The target is the preprotein translocase subunit SecB from Pseudomonadaceae: MNLEALQRAKDGLQIQDVFMKASSSKLAEGFDPKFDPRLESLQLELRNNPKRSYLIEGVHQGENIAIFRVEMELGARQVCPFEGEEGEEAQPDVVVQIDATFMADYVIANPELKADREALDAFAVANAGYHVWPYWREYFSSQVSRMNLPKVMLPMMQFTKASSANTAKKPE

The starting design is an 81-residue minibinder: HKKKPFKITLQRAKSLSWFDPDEEGELSEEDLRDVFSEIAVSFKRLFPDDFKKYSEEEIVALLMESRRENGNNVVIELDEN

Folding the sequences together gives this model.
Amino acid sequence: MNLEALQRAKDGLQIQDVFMKASSSKLAEGFDPKFDPRLESLQLELRNNPKRSYLIEGVHQGENIAIFRVEMELGARQVCPFEGEEGEEAQPDVVVQIDATFMADYVIANPELKADREALDAFAVANAGYHVWPYWREYFSSQVSRMNLPKVMLPMMQFTKASSANTAKKPE
Amino acid sequence: HKKKPFKITLQRAKSLSWFDPDEEGELSEEDLRDVFSEIAVSFKRLFPDDFKKYSEEEIVALLMESRRENGNNVVIELDEN
């Protein structure tokens, strides 16, 4: 990760809005969230994908407008582990899938940042997730409740650490 | 006479599979239309005086044409009326 490029973006972008573009919540056919015997063996898998980013520019009432938008695909699925023997096809059985696409809009405060592709991309990869994650955690929790699934807490969002101090415990 | 530009610079177009974060995909035509549909909505909201008379579909068509001509530096130029 280019930390200098990331810092240039952090200094020049201000979060304006976070909103949801699309969502989906699905239980697999034949899976009962209350009585399925596999409930105690489910494993949670997560997806965090800064899929698209783009810069929008124009003039409104004589003022230059520049918005940097990051599209974040977030997902969580619960899978039954494959129990086959060695050498068999290992495809997990997905019984729950919850997905959401969030948009994060940033005002560009530093005009030079508009041409700084490296800084904008580093920010989309490293930082946009921080602004979206709380909304995603809330959405995920609400869907789990509505689907009559056992309570599942998403972890705090973790990013690449440059520090040697790695002593954090997950809250419960 | 004068033309008023509205610019879209595509920065990141990456498709990641579940738990394979380093796999890169190319932006498909379907993906471009999806992005440009969102941009068309944004143009009508951000620049209503310039785009009120255009449908979202018309704006997407203009953006797609510019993408073919200009690559990732998409521009729509409108005549002032």

The site centres on the target strand K51–E57, which pairs with the binder's first strand through backbone hydrogen bonds. The binder's first helix lies across target K21, R52, Y54 and I56, and its flanking loops place aromatic side chains at either end of the site. All structures and effects described here come from computation rather than experiment. Each variant is compared with the reference, the best design so far, and substitutions always refer to binder residues.

K14L/I39V alters a strand lysine whose backbone pairs with target K51 and a helix isoleucine resting on target Y54. Following these substitutions, the complex shows impaired predicted binding. No reliable pose emerges, and the two effects cannot be separated.

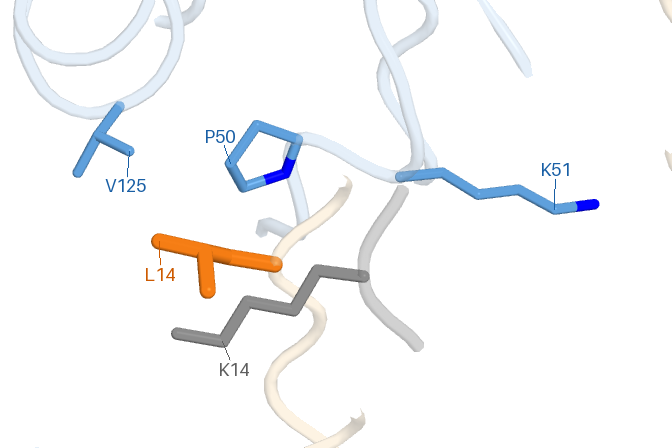
K14L beside target P50, K51 and V125, with the old side chain gray, the new one orange and target residues blue. Throughout, dashed lines are the polar contacts of just the one model drawn; a bond that most other predictions lack is treated as absent in the text.

K7E reverses the charge of a strand residue that lies against target E57 and pairs with its backbone. The computed reading is a large loss in affinity. The variant cannot be placed with confidence, but repulsion between the glutamates is a plausible cause.

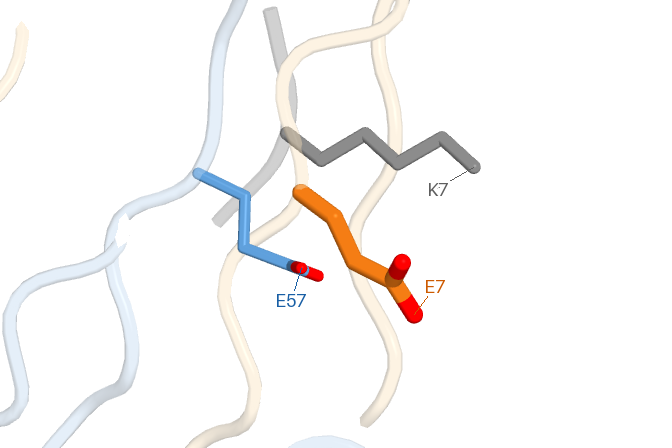
K7E beside target E57.

In Q11Y/V35E, the original strand glutamine hydrogen-bonds with target S53 and R117 and touches Y54, F68 and L120, while the helix valine contacts target R52 and Y54. Here the pair lowers predicted binding. The pose is uncertain; tyrosine may crowd its pocket, or glutamate may tolerate partial burial poorly.

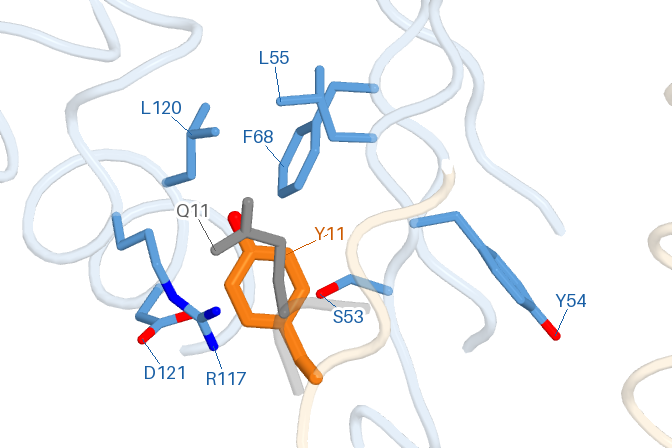
Q11Y among target Y54, F68, R117 and L120.

F6K/L16D places charges at a strand position lying on target G58 and a loop position touching target N49. For binding to the target, the pair is predicted to be very harmful. No dependable pose results, and the loss of either nonpolar contact could contribute.

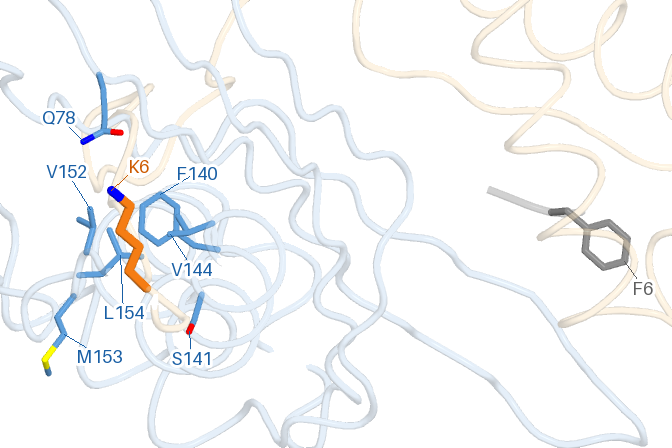
F6K, overlaid on the reference pose, with target Q78, F140, V144 and M153 drawn.

S42E/D50K replaces a helix serine hydrogen-bonded to target R69 and a loop aspartate that grazes target V59. Under these substitutions, modelled affinity moves downward. With the geometry unresolved, this variant alone does not show which is responsible.

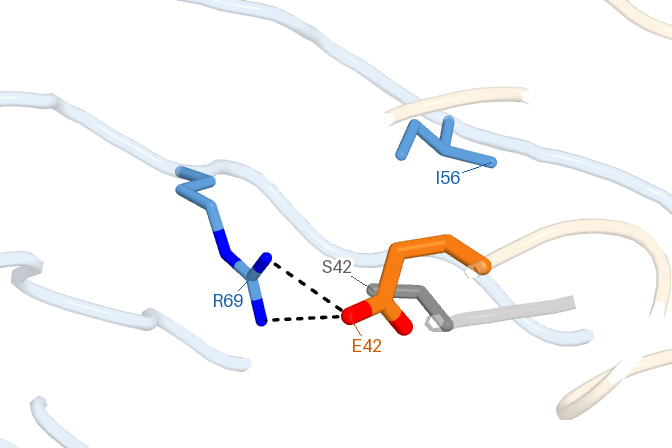
S42E near target I56 and R69.

R12I/W18A replaces a strand arginine, which bonds to target P50 and S53 and forms a salt bridge with D121, and a loop tryptophan covering target L46, R47 and G75–R77. Predicted binding by this variant trails that of the reference. Its placement is unreliable, but isoleucine cannot form the salt bridge and alanine cannot cover the same surface as an indole ring.

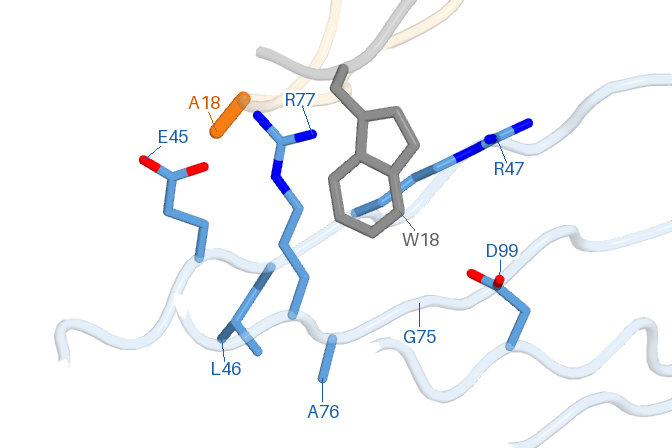
W18A, overlaid on the reference pose, with target L46, R47 and G75–R77.

D31Y/F47Q changes a helix aspartate salt-bridged to target R52 and a loop phenylalanine seated against target G58, V59, H60 and I65. Following this pair, the modelled complex shows greatly impaired binding. No clear pose is obtained; loss of the charge pair, the aromatic packing or both may be responsible.

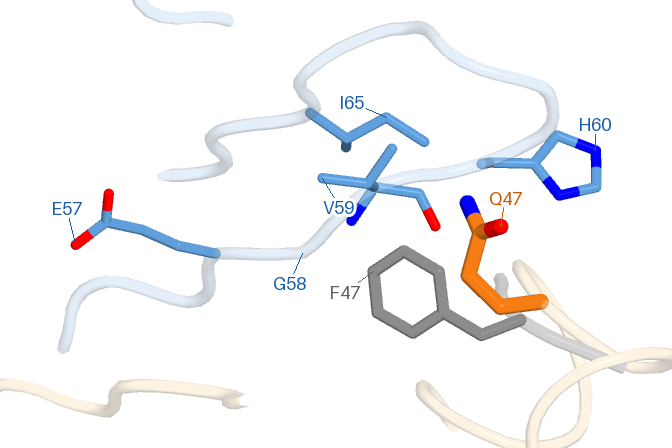
F47Q, overlaid on the reference pose, with target G58–H60 and I65.

D50V changes only the loop aspartate at the fringe of target V59. The prediction reads as a loss in affinity. The pose is unsettled, and so marginal a contact does not explain the result. Since D50K also occurs in a poorer variant, aspartate may support the binder's own loop.

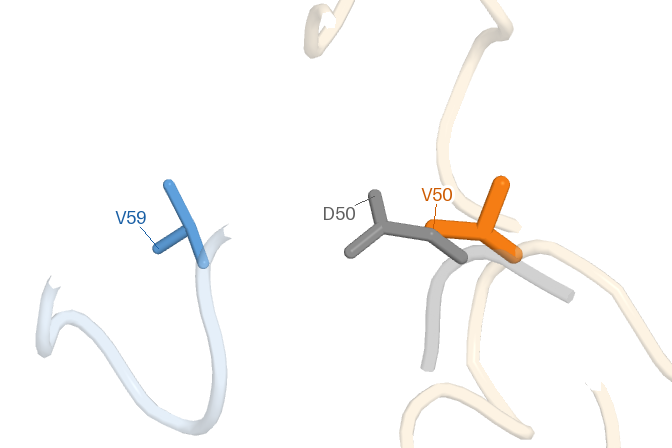
D50V near target V59.

Q11L/L16K replaces the glutamine lying among target Y54, F68 and L120 and the loop leucine touching target N49. Here the pair raises predicted binding, and it becomes the reference. Binder L11 keeps the backbone pairing with target S53 and nestles against Y54, L55, F68, R117 and L120, while binder K16 makes a backbone hydrogen bond with target R47. Binder R12 and L27 also gain contact with target R52, and binder F19 with target R77. Leucine plausibly suits the largely nonpolar pocket, although neither substitution is tested alone.

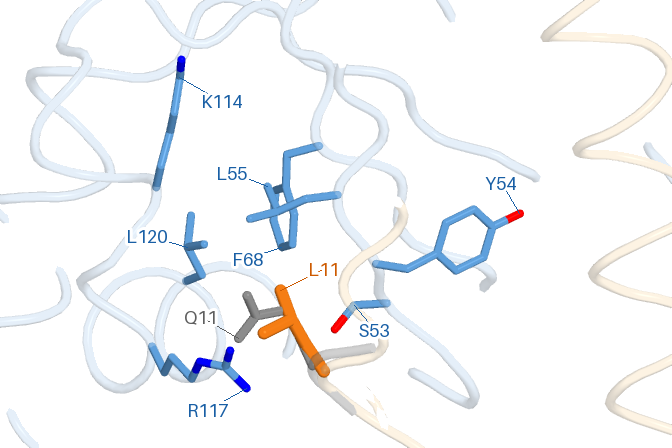
Q11L among target Y54, L55, F68, R117 and L120.

S42E now appears alone, at a serine that only brushes target R69 in this reference. For predicted binding, it is inconsequential, and it is not retained. The glutamate forms a salt bridge with target R69, but the bonds from binder R12 to target P50 and binder D34 to target K21 disappear, perhaps offsetting it. This makes D50K the likelier liability in S42E/D50K.

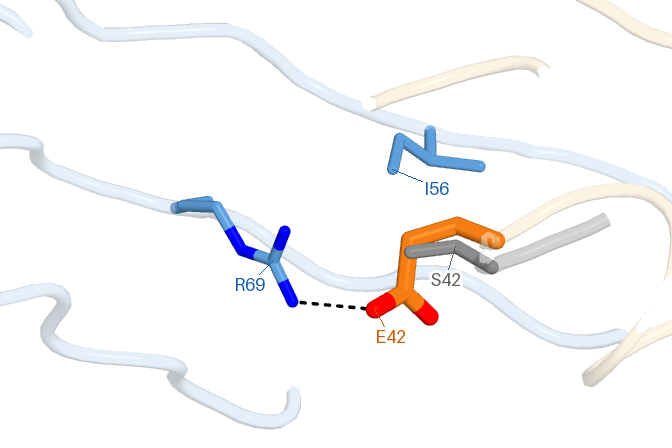
S42E beside target I56 and R69.

N73Q lengthens a second-strand side chain that hydrogen-bonds to target R117. Under this substitution, computed affinity hardly moves, and the reference stands. Glutamine scarcely reaches the arginine, suggesting that the hydrogen bond contributes little.

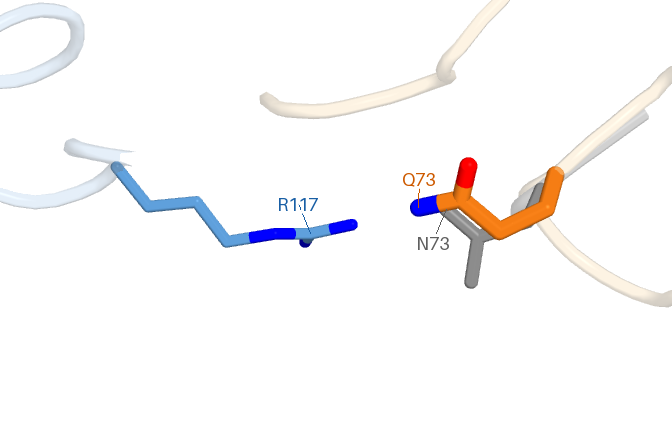
N73Q beside target R117.

T9S/L11Q trims a strand threonine that pairs with and leans on target L55, and returns the pocket leucine to glutamine. Modelled binding falls behind that of the reference. Both backbone pairings persist, but neither side chain now packs against target L55, and position 11 also loses target F68. Reduced nonpolar contact is a likely reason, though either substitution could account for it.

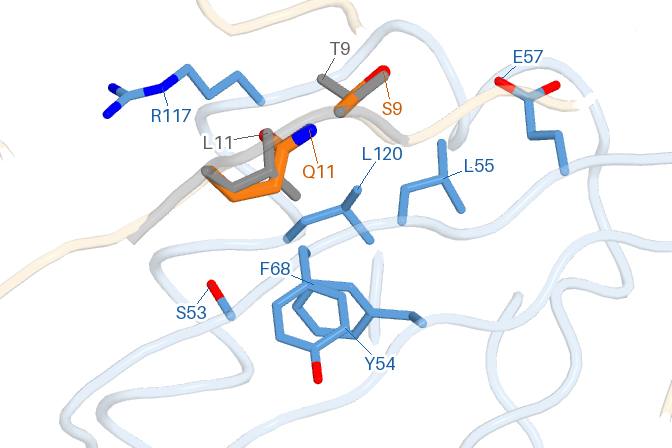
L11Q and T9S with target Y54, L55, F68 and L120.

R12Q/I39T alters the arginine bridging to target D121 and the isoleucine on target Y54. Following these substitutions, the complex shows essentially unchanged predicted binding, and neither is kept. Binder Q12 retains its backbone pairing with target S53 without the salt bridge, T39 makes no stable contact, and L11 gains contacts with target S53 and R117. The salt bridge thus appears dispensable, which casts suspicion on W18A in the earlier pair.

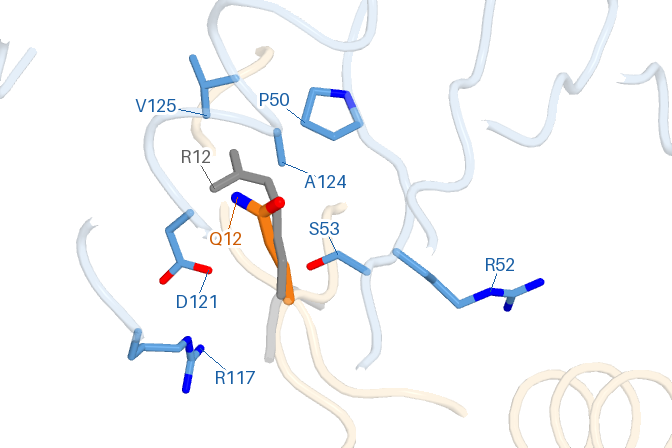
R12Q with target P50, R52, S53 and D121.

K7I/F47Y replaces the lysine paired with target E57 and adds a hydroxyl to the ring lying against target G58–H60 and I65. The calculation points to a large loss in affinity. No trustworthy pose is available; the hydroxyl may fit poorly, or the positive charge near target E57 may matter.

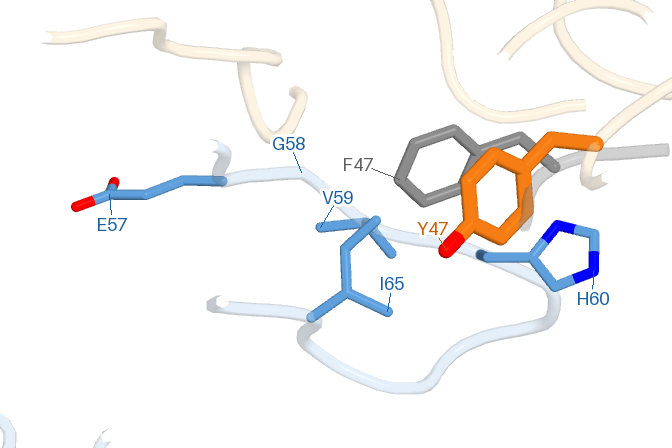
F47Y with target G58–H60 and I65.

T9L/I39V changes the threonine on target L55 and shortens the isoleucine on target Y54. Here the pair lowers expected binding. Binder V39 still touches target Y54, but binder L11 no longer does, and binder L9 keeps only its backbone pairing with target L55. Both serine and leucine lose the packing at position 9, so threonine's β-branched shape may suit this strand, although neither substitution is isolated.

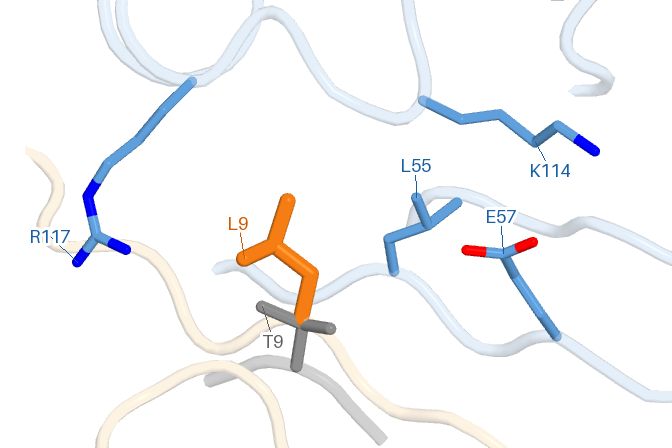
T9L with target L55, E57, K114 and R117.

S15W/F47T enlarges a loop serine that skims target K51 and removes the ring contacting target G58–H60 and I65. For modelled binding, the combination is strongly harmful. Its bound geometry is undetermined. Every variant replacing binder F47 fares much worse, which suggests a need for phenylalanine, though each carries a second substitution.

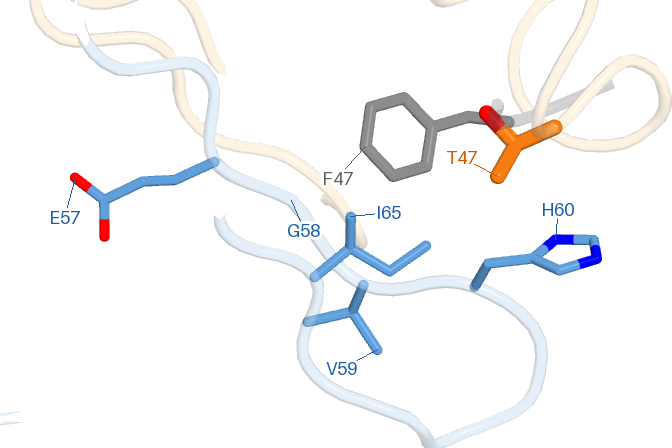
F47T, overlaid on the reference pose, with target G58–H60 and I65.

E38D shortens a helix residue that forms a salt bridge with target K21 while lying near the like-charged target E71. Under this substitution, predicted affinity moves sharply upward, and the variant becomes the reference. Aspartate has the same partners, so the contacts do not explain the gain. Its shorter side chain may simply lose less freedom on binding.

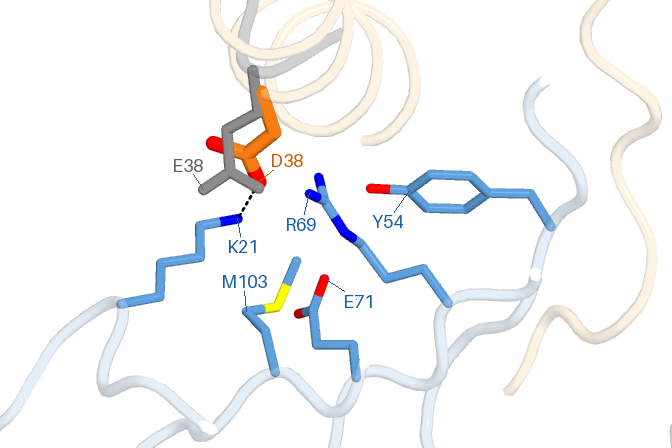
E38D with target K21, Y54, R69 and E71.

K14V/L27W replaces the strand lysine that pairs with and rests on target K51, and a loop leucine in marginal contact with target R52. Predicted binding by this variant surpasses that of the reference, and both substitutions are kept. Binder V14 preserves the backbone pairing, while W27 lies against target R52, as binder D31 and D34 now also do. Valine favors strands and removes a positive charge near target K51, and tryptophan is a good partner for arginine; either could underlie the gain.

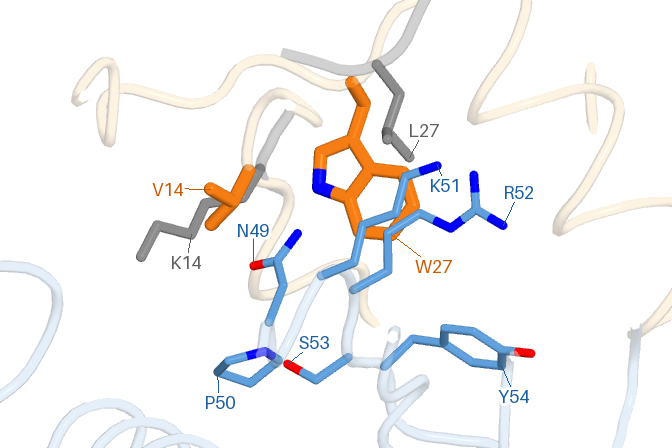
K14V and L27W with target P50, K51, R52 and Y54.

The best design overall carries Q11L/K14V/L16K/L27W/E38D, has a confidently modelled interface and is predicted to bind far better than the start: HKKKPFKITLLRAVSKSWFDPDEEGEWSEEDLRDVFSDIAVSFKRLFPDDFKKYSEEEIVALLMESRRENGNNVVIELDEN

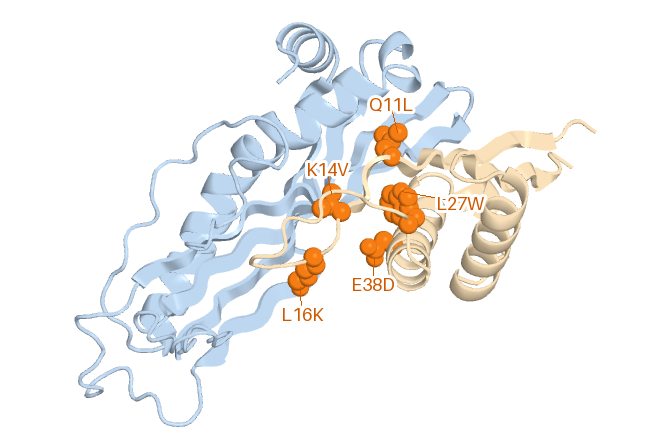
The final complex, with the target pale blue, the binder pale orange and side chains that differ from the start as orange spheres.

The predictions favor a binder strand paired along target K51–E57, with lysine at position 7, threonine at 9, valine at 14, and leucine at 11 in the pocket lined by target Y54, L55, F68 and L120. They also favor aromatic loop residues: W18 over target L46, R47 and G75–R77, W27 on target R52, and F47 against target G58–H60 and I65. On the binder helix, D31 and D34 complement target R52, V35 covers target Y54, and aspartate is strongly preferred to glutamate at 38, beside target K21. Apart from those at 7 and 38, these preferences rest on paired substitutions or modelled contacts.

The predictions disfavor glutamate at binder position 7 and replacement of D50 and, less directly, replacement of F47, truncation of W18 or substitution of T9. Adding a salt bridge to target R69 or giving up the one to target D121 makes little computed difference in these variants, so a charge pair alone is a poor guide to a better design.